# Edits to a minibinder against a Corynebacterium carrier domain

An isoleucine on a target helix lies at the heart of this site, with three aromatic side chains of the starting binder gathered around it. The target is a carrier domain-containing protein from Corynebacterium, and the binder is an 86-residue minibinder. All structures and binding outcomes here come from computation, not experiment.

Target sequence: MSNDLSAQLRAHLQTSQNTETKSTGAPEYLALISEITGQDLENLEPARRLDELGLTSLNLIEFAVRAEDRLGVKFEESNALALETVDDVAKFVEAKQ

Starting binder sequence: SPEDKEAKEIEKENKKLAKEFKKLLKEYKGDEEHKRKAKKAARKSWNFFREIYKKGRKSKNEYFIEVVYKNVVEQAALLDEKKALQ

Co-folded model of the target and the binder:
Amino acid sequence: MSNDLSAQLRAHLQTSQNTETKSTGAPEYLALISEITGQDLENLEPARRLDELGLTSLNLIEFAVRAEDRLGVKFEESNALALETVDDVAKFVEAKQ
Amino acid sequence: SPEDKEAKEIEKENKKLAKEFKKLLKEYKGDEEHKRKAKKAARKSWNFFREIYKKGRKSKNEYFIEVVYKNVVEQAALLDEKKALQ
Repeated sequence: MSNDLSAQLRAHLQTSQNTETKSTGAPEYLALISEITGQDLENLEPARRLDELGLTSLNLIEFAVRAEDRLGVKFEESNALALETVDDVAKFVEAKQ
Repeated sequence: SPEDKEAKEIEKENKKLAKEFKKLLKEYKGDEEHKRKAKKAARKSWNFFREIYKKGRKSKNEYFIEVVYKNVVEQAALLDEKKALQ
């Protein structure tokens, strides 16, 4: 087992337990993407691809779980795997709210 | 501890899901039946991920947390493969 990988993933889980969205005026789902990927909010333009931003498989699971907790939005497999761009996330979240 | 036992069950279920998917890959012909099986397999992985990730978030047991992490990483890679078959 890679100590580096395990430590990174363990810190990741602990961070998501303690992270709260700061009130900034930005939609909460953008703040969450920024927190998980480390991308600046300005880089989260609607047409940007999620995989280019680093919101792929592992981070997508984290996003889905944290979005459920913070936004009350549940991502089913079909919906989560169909997301390609930031705008796709926005449309899904706003349709569920 | 109860979480140590649950960690073993998580690894067992993860291995089962991975084994089922490897079998699908060996038999894969790209027809609609195999695409439906890949979609079903992806759904199982997603549900398993979400469940164990939530449990890992709540846990303070370091062994349990590491087991969750190893299995989430493996399932994420499998989910990518399953998505590619659809």

The binder meets the target through its second and third helices. Each trial edits the parent, the best design so far, which is replaced only when a variant ranks above it.

## Trial 1: I65K

Predicted affinity following I65K, with the parent as reference, is maintained. Binder Ile65, on helix 3, only grazes target Arg10, Leu13 and Gln14, and lysine grazes Gln14 alone. Binder Arg57 and Glu62 shed some contacts at no apparent cost.

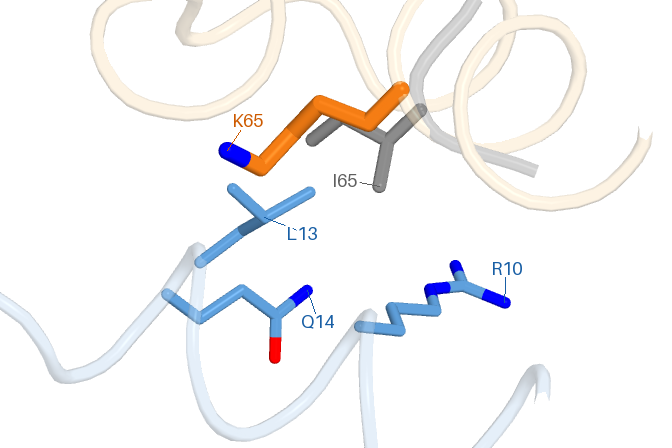
I65K beside target Arg10, Leu13 and Gln14, with the old side chain gray, the new one orange and target residues blue. Dashes in these pictures mark polar contacts in a single prediction; only those that persist from model to model count as bonds in the text.

## Trial 2: R50L/I65E

Per the model, R50L/I65E probably lowers affinity. Binder Arg50, on helix 2, forms a salt bridge with target Glu68 that leucine cannot make, while glutamate puts a charge at the lightly engaged binder position 65. Losing the bridge is a plausible cause, but the variant cannot be placed reliably and neither edit is isolated.

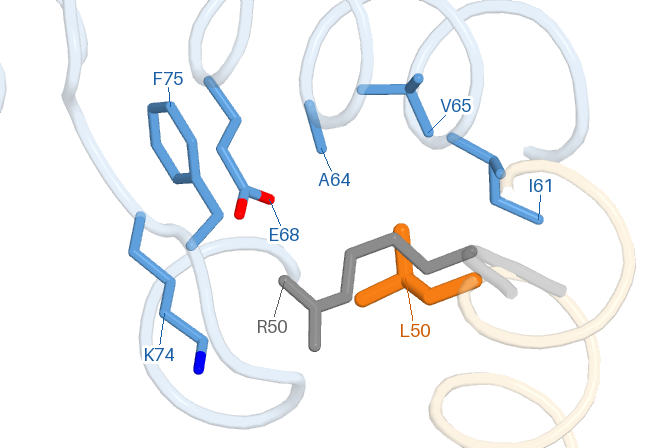
R50L with nearby target residues, including Val65, Glu68 and Lys74.

## Trial 3: Y53S

For the Y53S variant, we expect binding to be much weaker than the parent's. Binder Tyr53, on helix 2, rests against target Leu13, Ile61, Glu62 and Val65. Serine may give up that packing without offering anything in return, though there is no trustworthy model of the complex to confirm this.

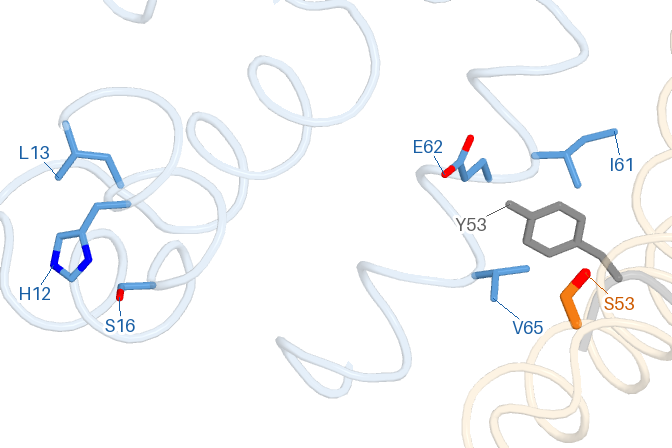
Y53S among target Leu13, Ile61, Glu62 and Val65.

## Trial 4: A42K

Consider A42K. Relative to the parent, predicted affinity is lowered. Binder Ala42, on helix 2, lies just within reach of target Glu77 and Leu81. A long, charged side chain may fit poorly there despite the nearby glutamate, but the variant's placement is uncertain.

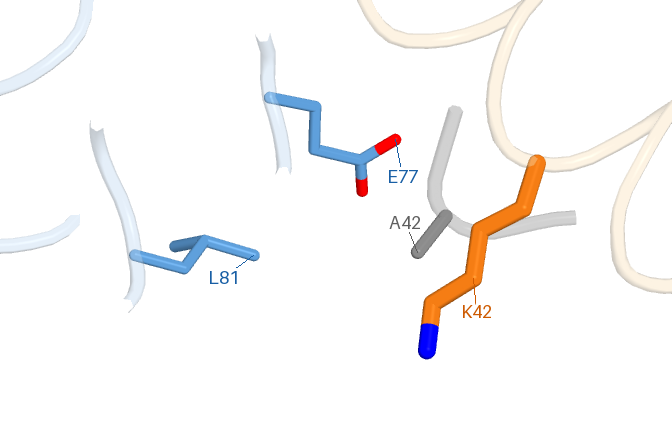
A42K next to target Glu77 and Leu81.

## Trial 5: R57G

With R57G, the model suggests, the binder may well bind less avidly. Binder Arg57 hydrogen-bonds to target Ser16 and Gln17 and lies against target Arg66. Glycine removes the side chain and could also loosen helix 2. Both explanations are inferences, since no dependable bound structure emerges.

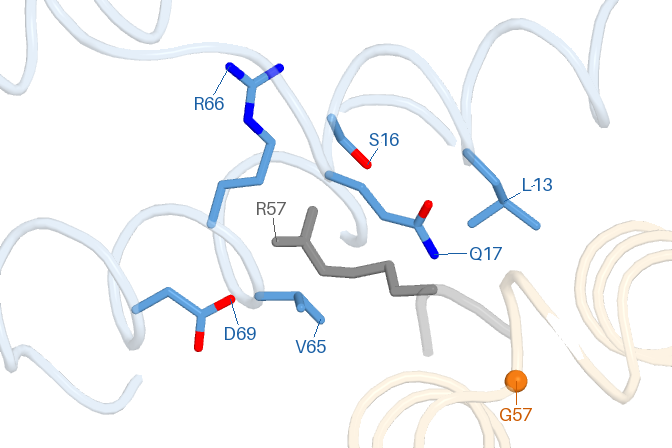
R57G laid onto the parent's pose, near target Ser16, Gln17, Arg66 and Asp69.

## Trial 6: I65Q

All told, the I65Q variant is predicted to bind much as the parent does. Glutamine finds no lasting contact where isoleucine brushes the target, and binder Glu62 loses its salt bridge to target Arg10. Neither the light contact nor the bridge appears essential.

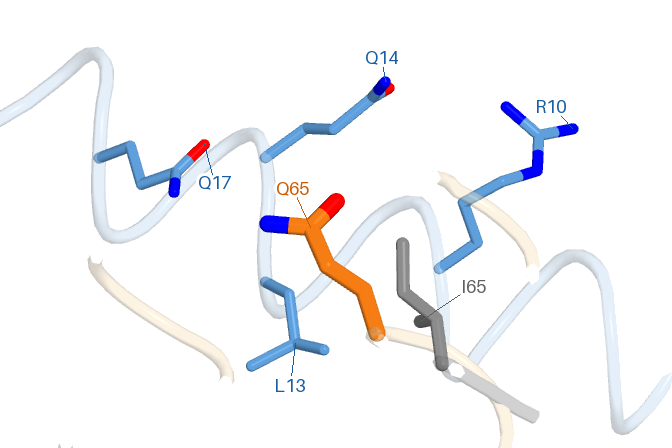
I65Q near target Arg10, Leu13, Gln14 and Gln17.

## Trial 7: D80E

Computed affinity following D80E holds at about the parent's level. Binder Asp80, on helix 3, hydrogen-bonds to target Ser57. The longer glutamate keeps that bond and adds packing against the serine, suggesting that either acid can serve. The starting design remains the parent.

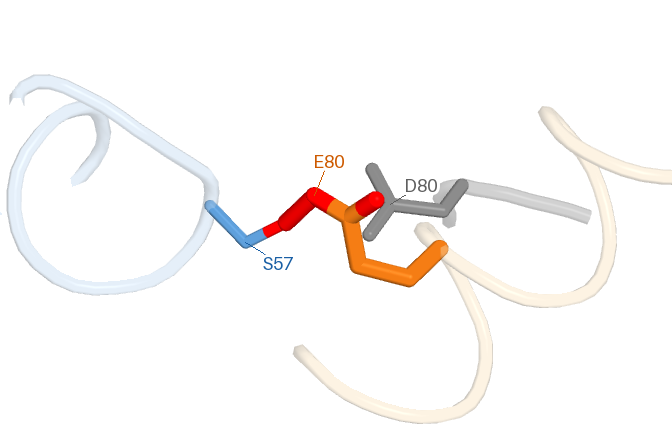
D80E beside target Ser57.

## Trial 8: K82Y

Per the model, K82Y probably boosts affinity. Binder Lys82, late in helix 3, has no persistent partner, whereas tyrosine settles against target Leu81, plausibly covering its nonpolar surface. Binder Lys83 stops packing on that leucine, and binder Asp80 and Lys83 gain hydrogen bonds to the target backbone at Ser57 and Leu83, respectively. K82Y is carried forward.

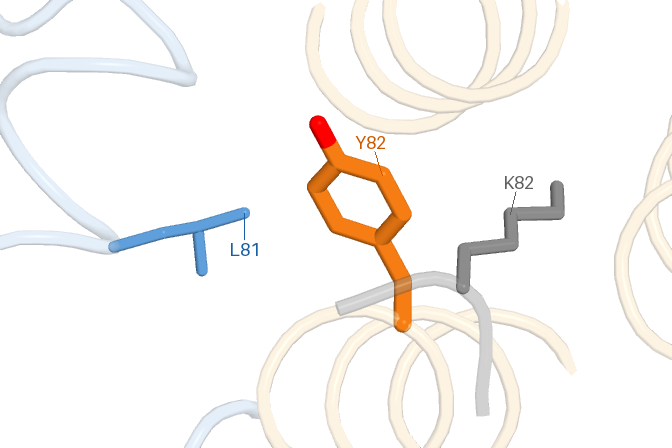
K82Y beside target Leu81.

## Trial 9: F49M/I65K

For the F49M/I65K variant, we expect binding to be far stronger than the parent's. Binder Met49, on helix 2, lies against target Ile61 as phenylalanine does, binder Lys65 merely skims target Gln17, and binder Val73 gains contact with target Leu58.

Flexible methionine may let the helices seat better. The neutral result of I65K alone points toward F49M, although that comparison uses an earlier parent and the edits could cooperate. Both are carried forward.

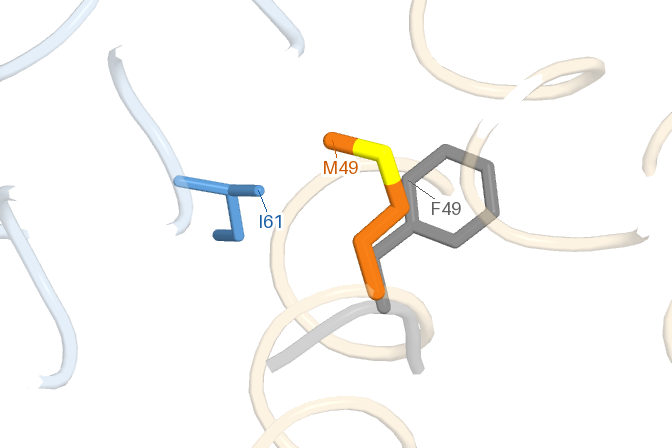
F49M beside target Ile61.

## Trial 10: H34S

Consider H34S. Against the new parent, modelled affinity is neither raised nor lowered. Binder position 34 lies on helix 2 away from the interface, and neither histidine nor serine engages the target, which probably explains the tolerance.

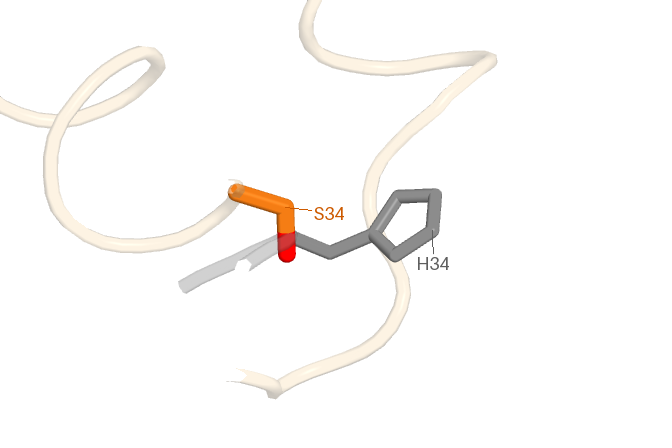
H34S, with no target residue close enough to draw.

## Trial 11: R43K/K83M

With R43K/K83M, the binder is predicted to bind about as before. Binder Lys43, on helix 2, preserves the arginine's charge and its packing against target Glu77. Binder Met83 turns a glancing contact with target Leu81 into a firmer one, yet the pair brings no net benefit and is not kept.

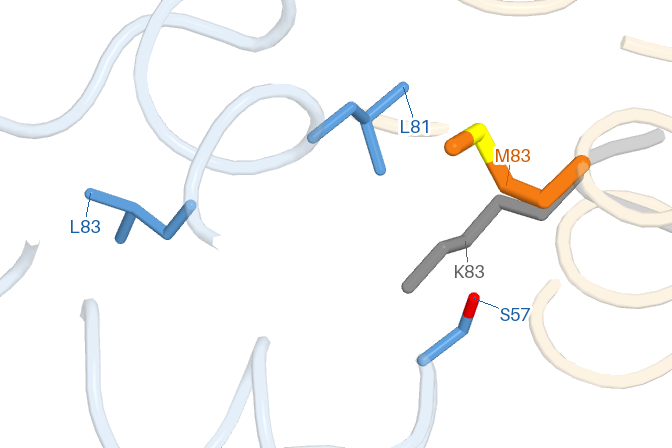
K83M near target Ser57, Leu81 and Leu83.

## Trial 12: Y69F

All told, the Y69F variant binds no differently in the model. Binder Tyr69, on helix 3, leans on target Leu9 and Leu13, and phenylalanine on target Leu9 and His12. The ring stays on the same target helix, and the hydroxyl seems dispensable.

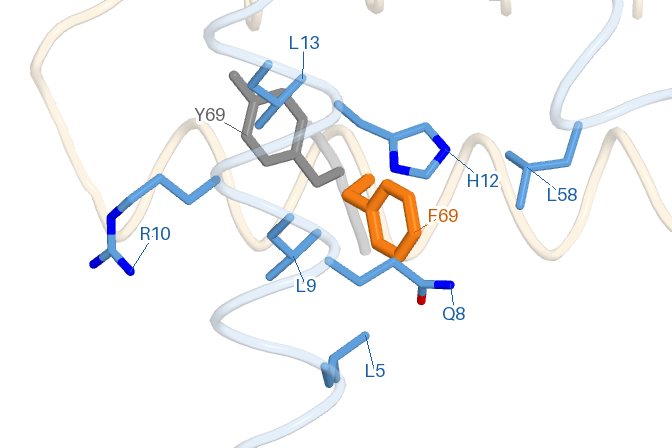
Y69F with nearby target residues, including Leu9, His12 and Leu13.

## Trial 13: Y53D

Predicted affinity following Y53D, relative to the parent, is maintained. Aspartate keeps the tyrosine's contact with target Val65 but gives up target Leu13, Ile61 and Glu62. Binder Arg57 now forms a salt bridge with target Glu62, which may compensate. The ring is therefore not always required, and the contrast with Y53S could reflect either the substituted residue or the changed parent. Tyrosine stays.

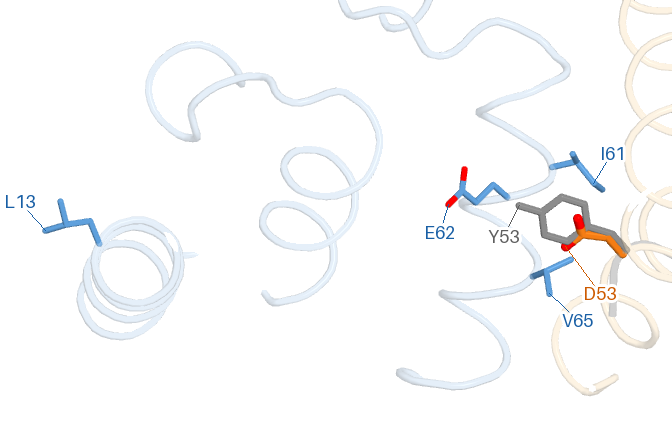
Y53D among target Leu13, Ile61, Glu62 and Val65.

## Trial 14: R57D/Y69F

Per the model, R57D/Y69F probably does not alter affinity. At binder position 57, aspartate replaces a like-charge encounter with target Arg66 by a salt bridge, but the backbone hydrogen bond to target Gln17 disappears. Binder Phe69 leaves target Leu9 and Leu13 and only brushes Leu58. Gains and losses may cancel.

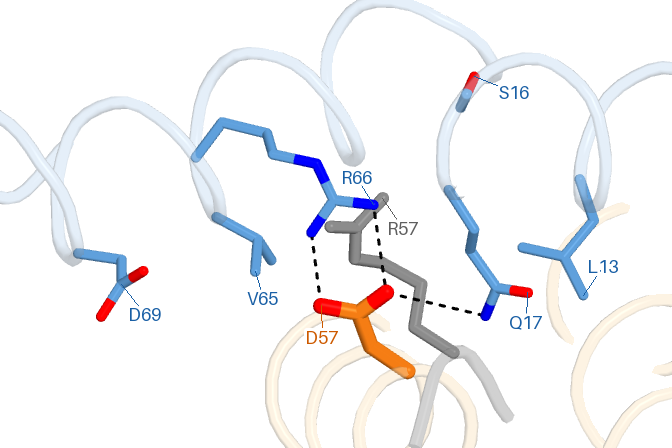
R57D near target Ser16, Gln17, Arg66 and Asp69.

## Trial 15: K65T

For the K65T variant, we expect binding on par with the parent's. Binder Lys65 scarcely reaches target Gln17, and threonine makes no stable contact, again suggesting a permissive position at the rim.

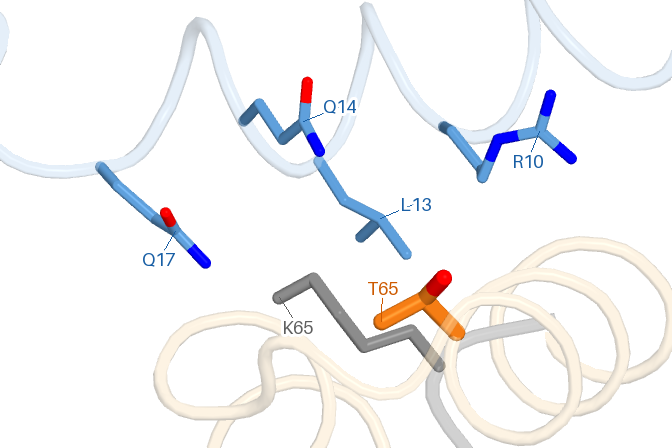
K65T near target Arg10, Leu13, Gln14 and Gln17.

## Trial 16: R43M

Consider R43M. Relative to the parent, predicted affinity is raised. Binder Arg43 packs only against target Glu77, whereas methionine also reaches Ser78 and Leu81. Binder Leu79 gains contact with target Ser57 and Leu81, as binder Tyr82 lets go of that leucine. An uncharged, flexible side chain appears to suit this partly nonpolar patch better than arginine or lysine. R43M is carried forward.

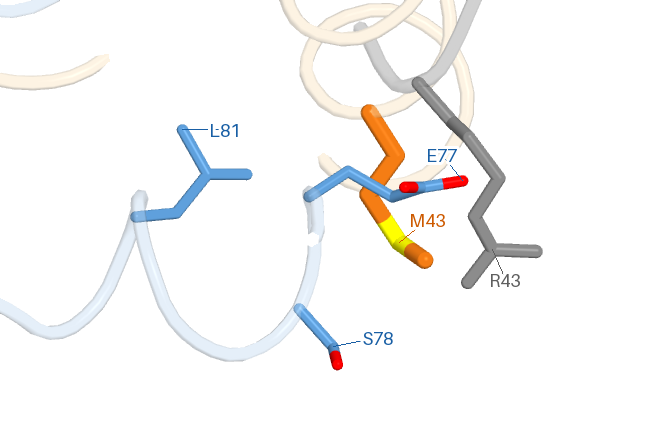
R43M beside target Glu77, Ser78 and Leu81.

## Trial 17: E66D

With E66D, the modelled binder may well bind just as before. Binder Glu66, on helix 3, hydrogen-bonds to target Ser6, and the shorter aspartate loses the contact. That bond apparently contributes little, and the parent stands.

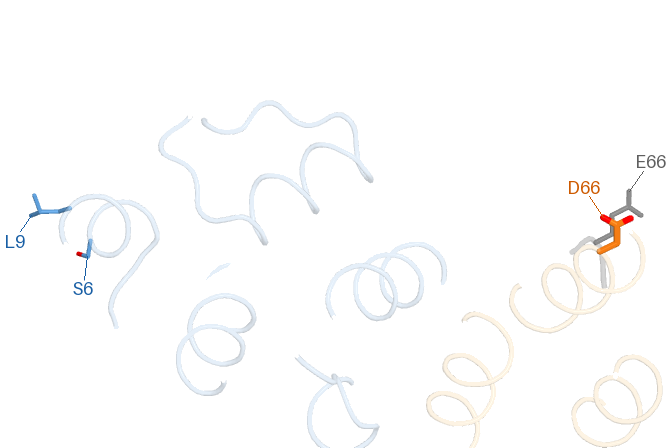
E66D near target Ser6 and Leu9.

## The R43M/F49M/I65K/K82Y design

The best design overall carries R43M/F49M/I65K/K82Y. It ranks far above the start in predicted binding, and its interface is modelled with confidence.

Final binder sequence: SPEDKEAKEIEKENKKLAKEFKKLLKEYKGDEEHKRKAKKAAMKSWNFMREIYKKGRKSKNEYFKEVVYKNVVEQAALLDEYKALQ

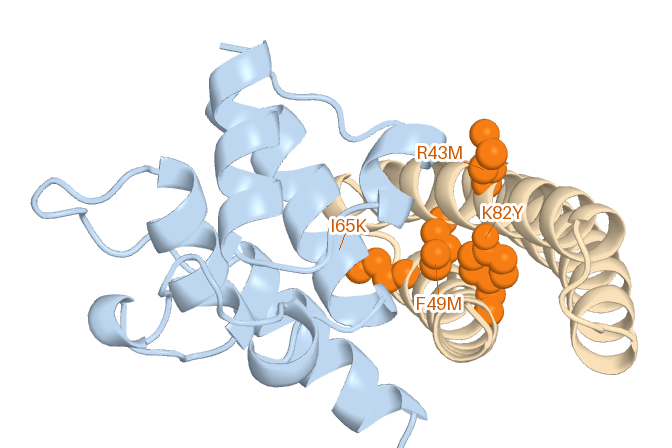
The whole final complex, with the target pale blue, the binder pale orange and the side chains that differ from the start as orange spheres.

## What this target wants from a binder

The predictions favor nonpolar cover for target Ile61, supplied by binder Trp46, Met49 and Tyr53, and for target Leu81, supplied by binder Met43 and Leu79. Binder Val73 and Ala76 cover target Leu58, while tyrosine or phenylalanine at binder position 69 can lie against target Leu9. Tyrosine is favored at binder position 82, although its direct contact does not persist in the final model. The roles of binder Trp46, Val73, Ala76 and Leu79 rest on modelled contacts alone, as none is edited.

Around this core, the favored design keeps basic side chains at binder positions 50 and 54, facing target Glu68, and an acid at binder position 80, facing target Ser57. Binder positions 34, 65 and 66 tolerate the single edits tried.

The predictions disfavor lysine at binder position 42, serine at 53, glycine at 57 and the R50L/I65E pair. Aspartate is tolerated at 53, or at 57 alongside Y69F, in a later parent. Each case comes with a new salt bridge, so shortening these side chains looks safest when another interaction replaces what is lost.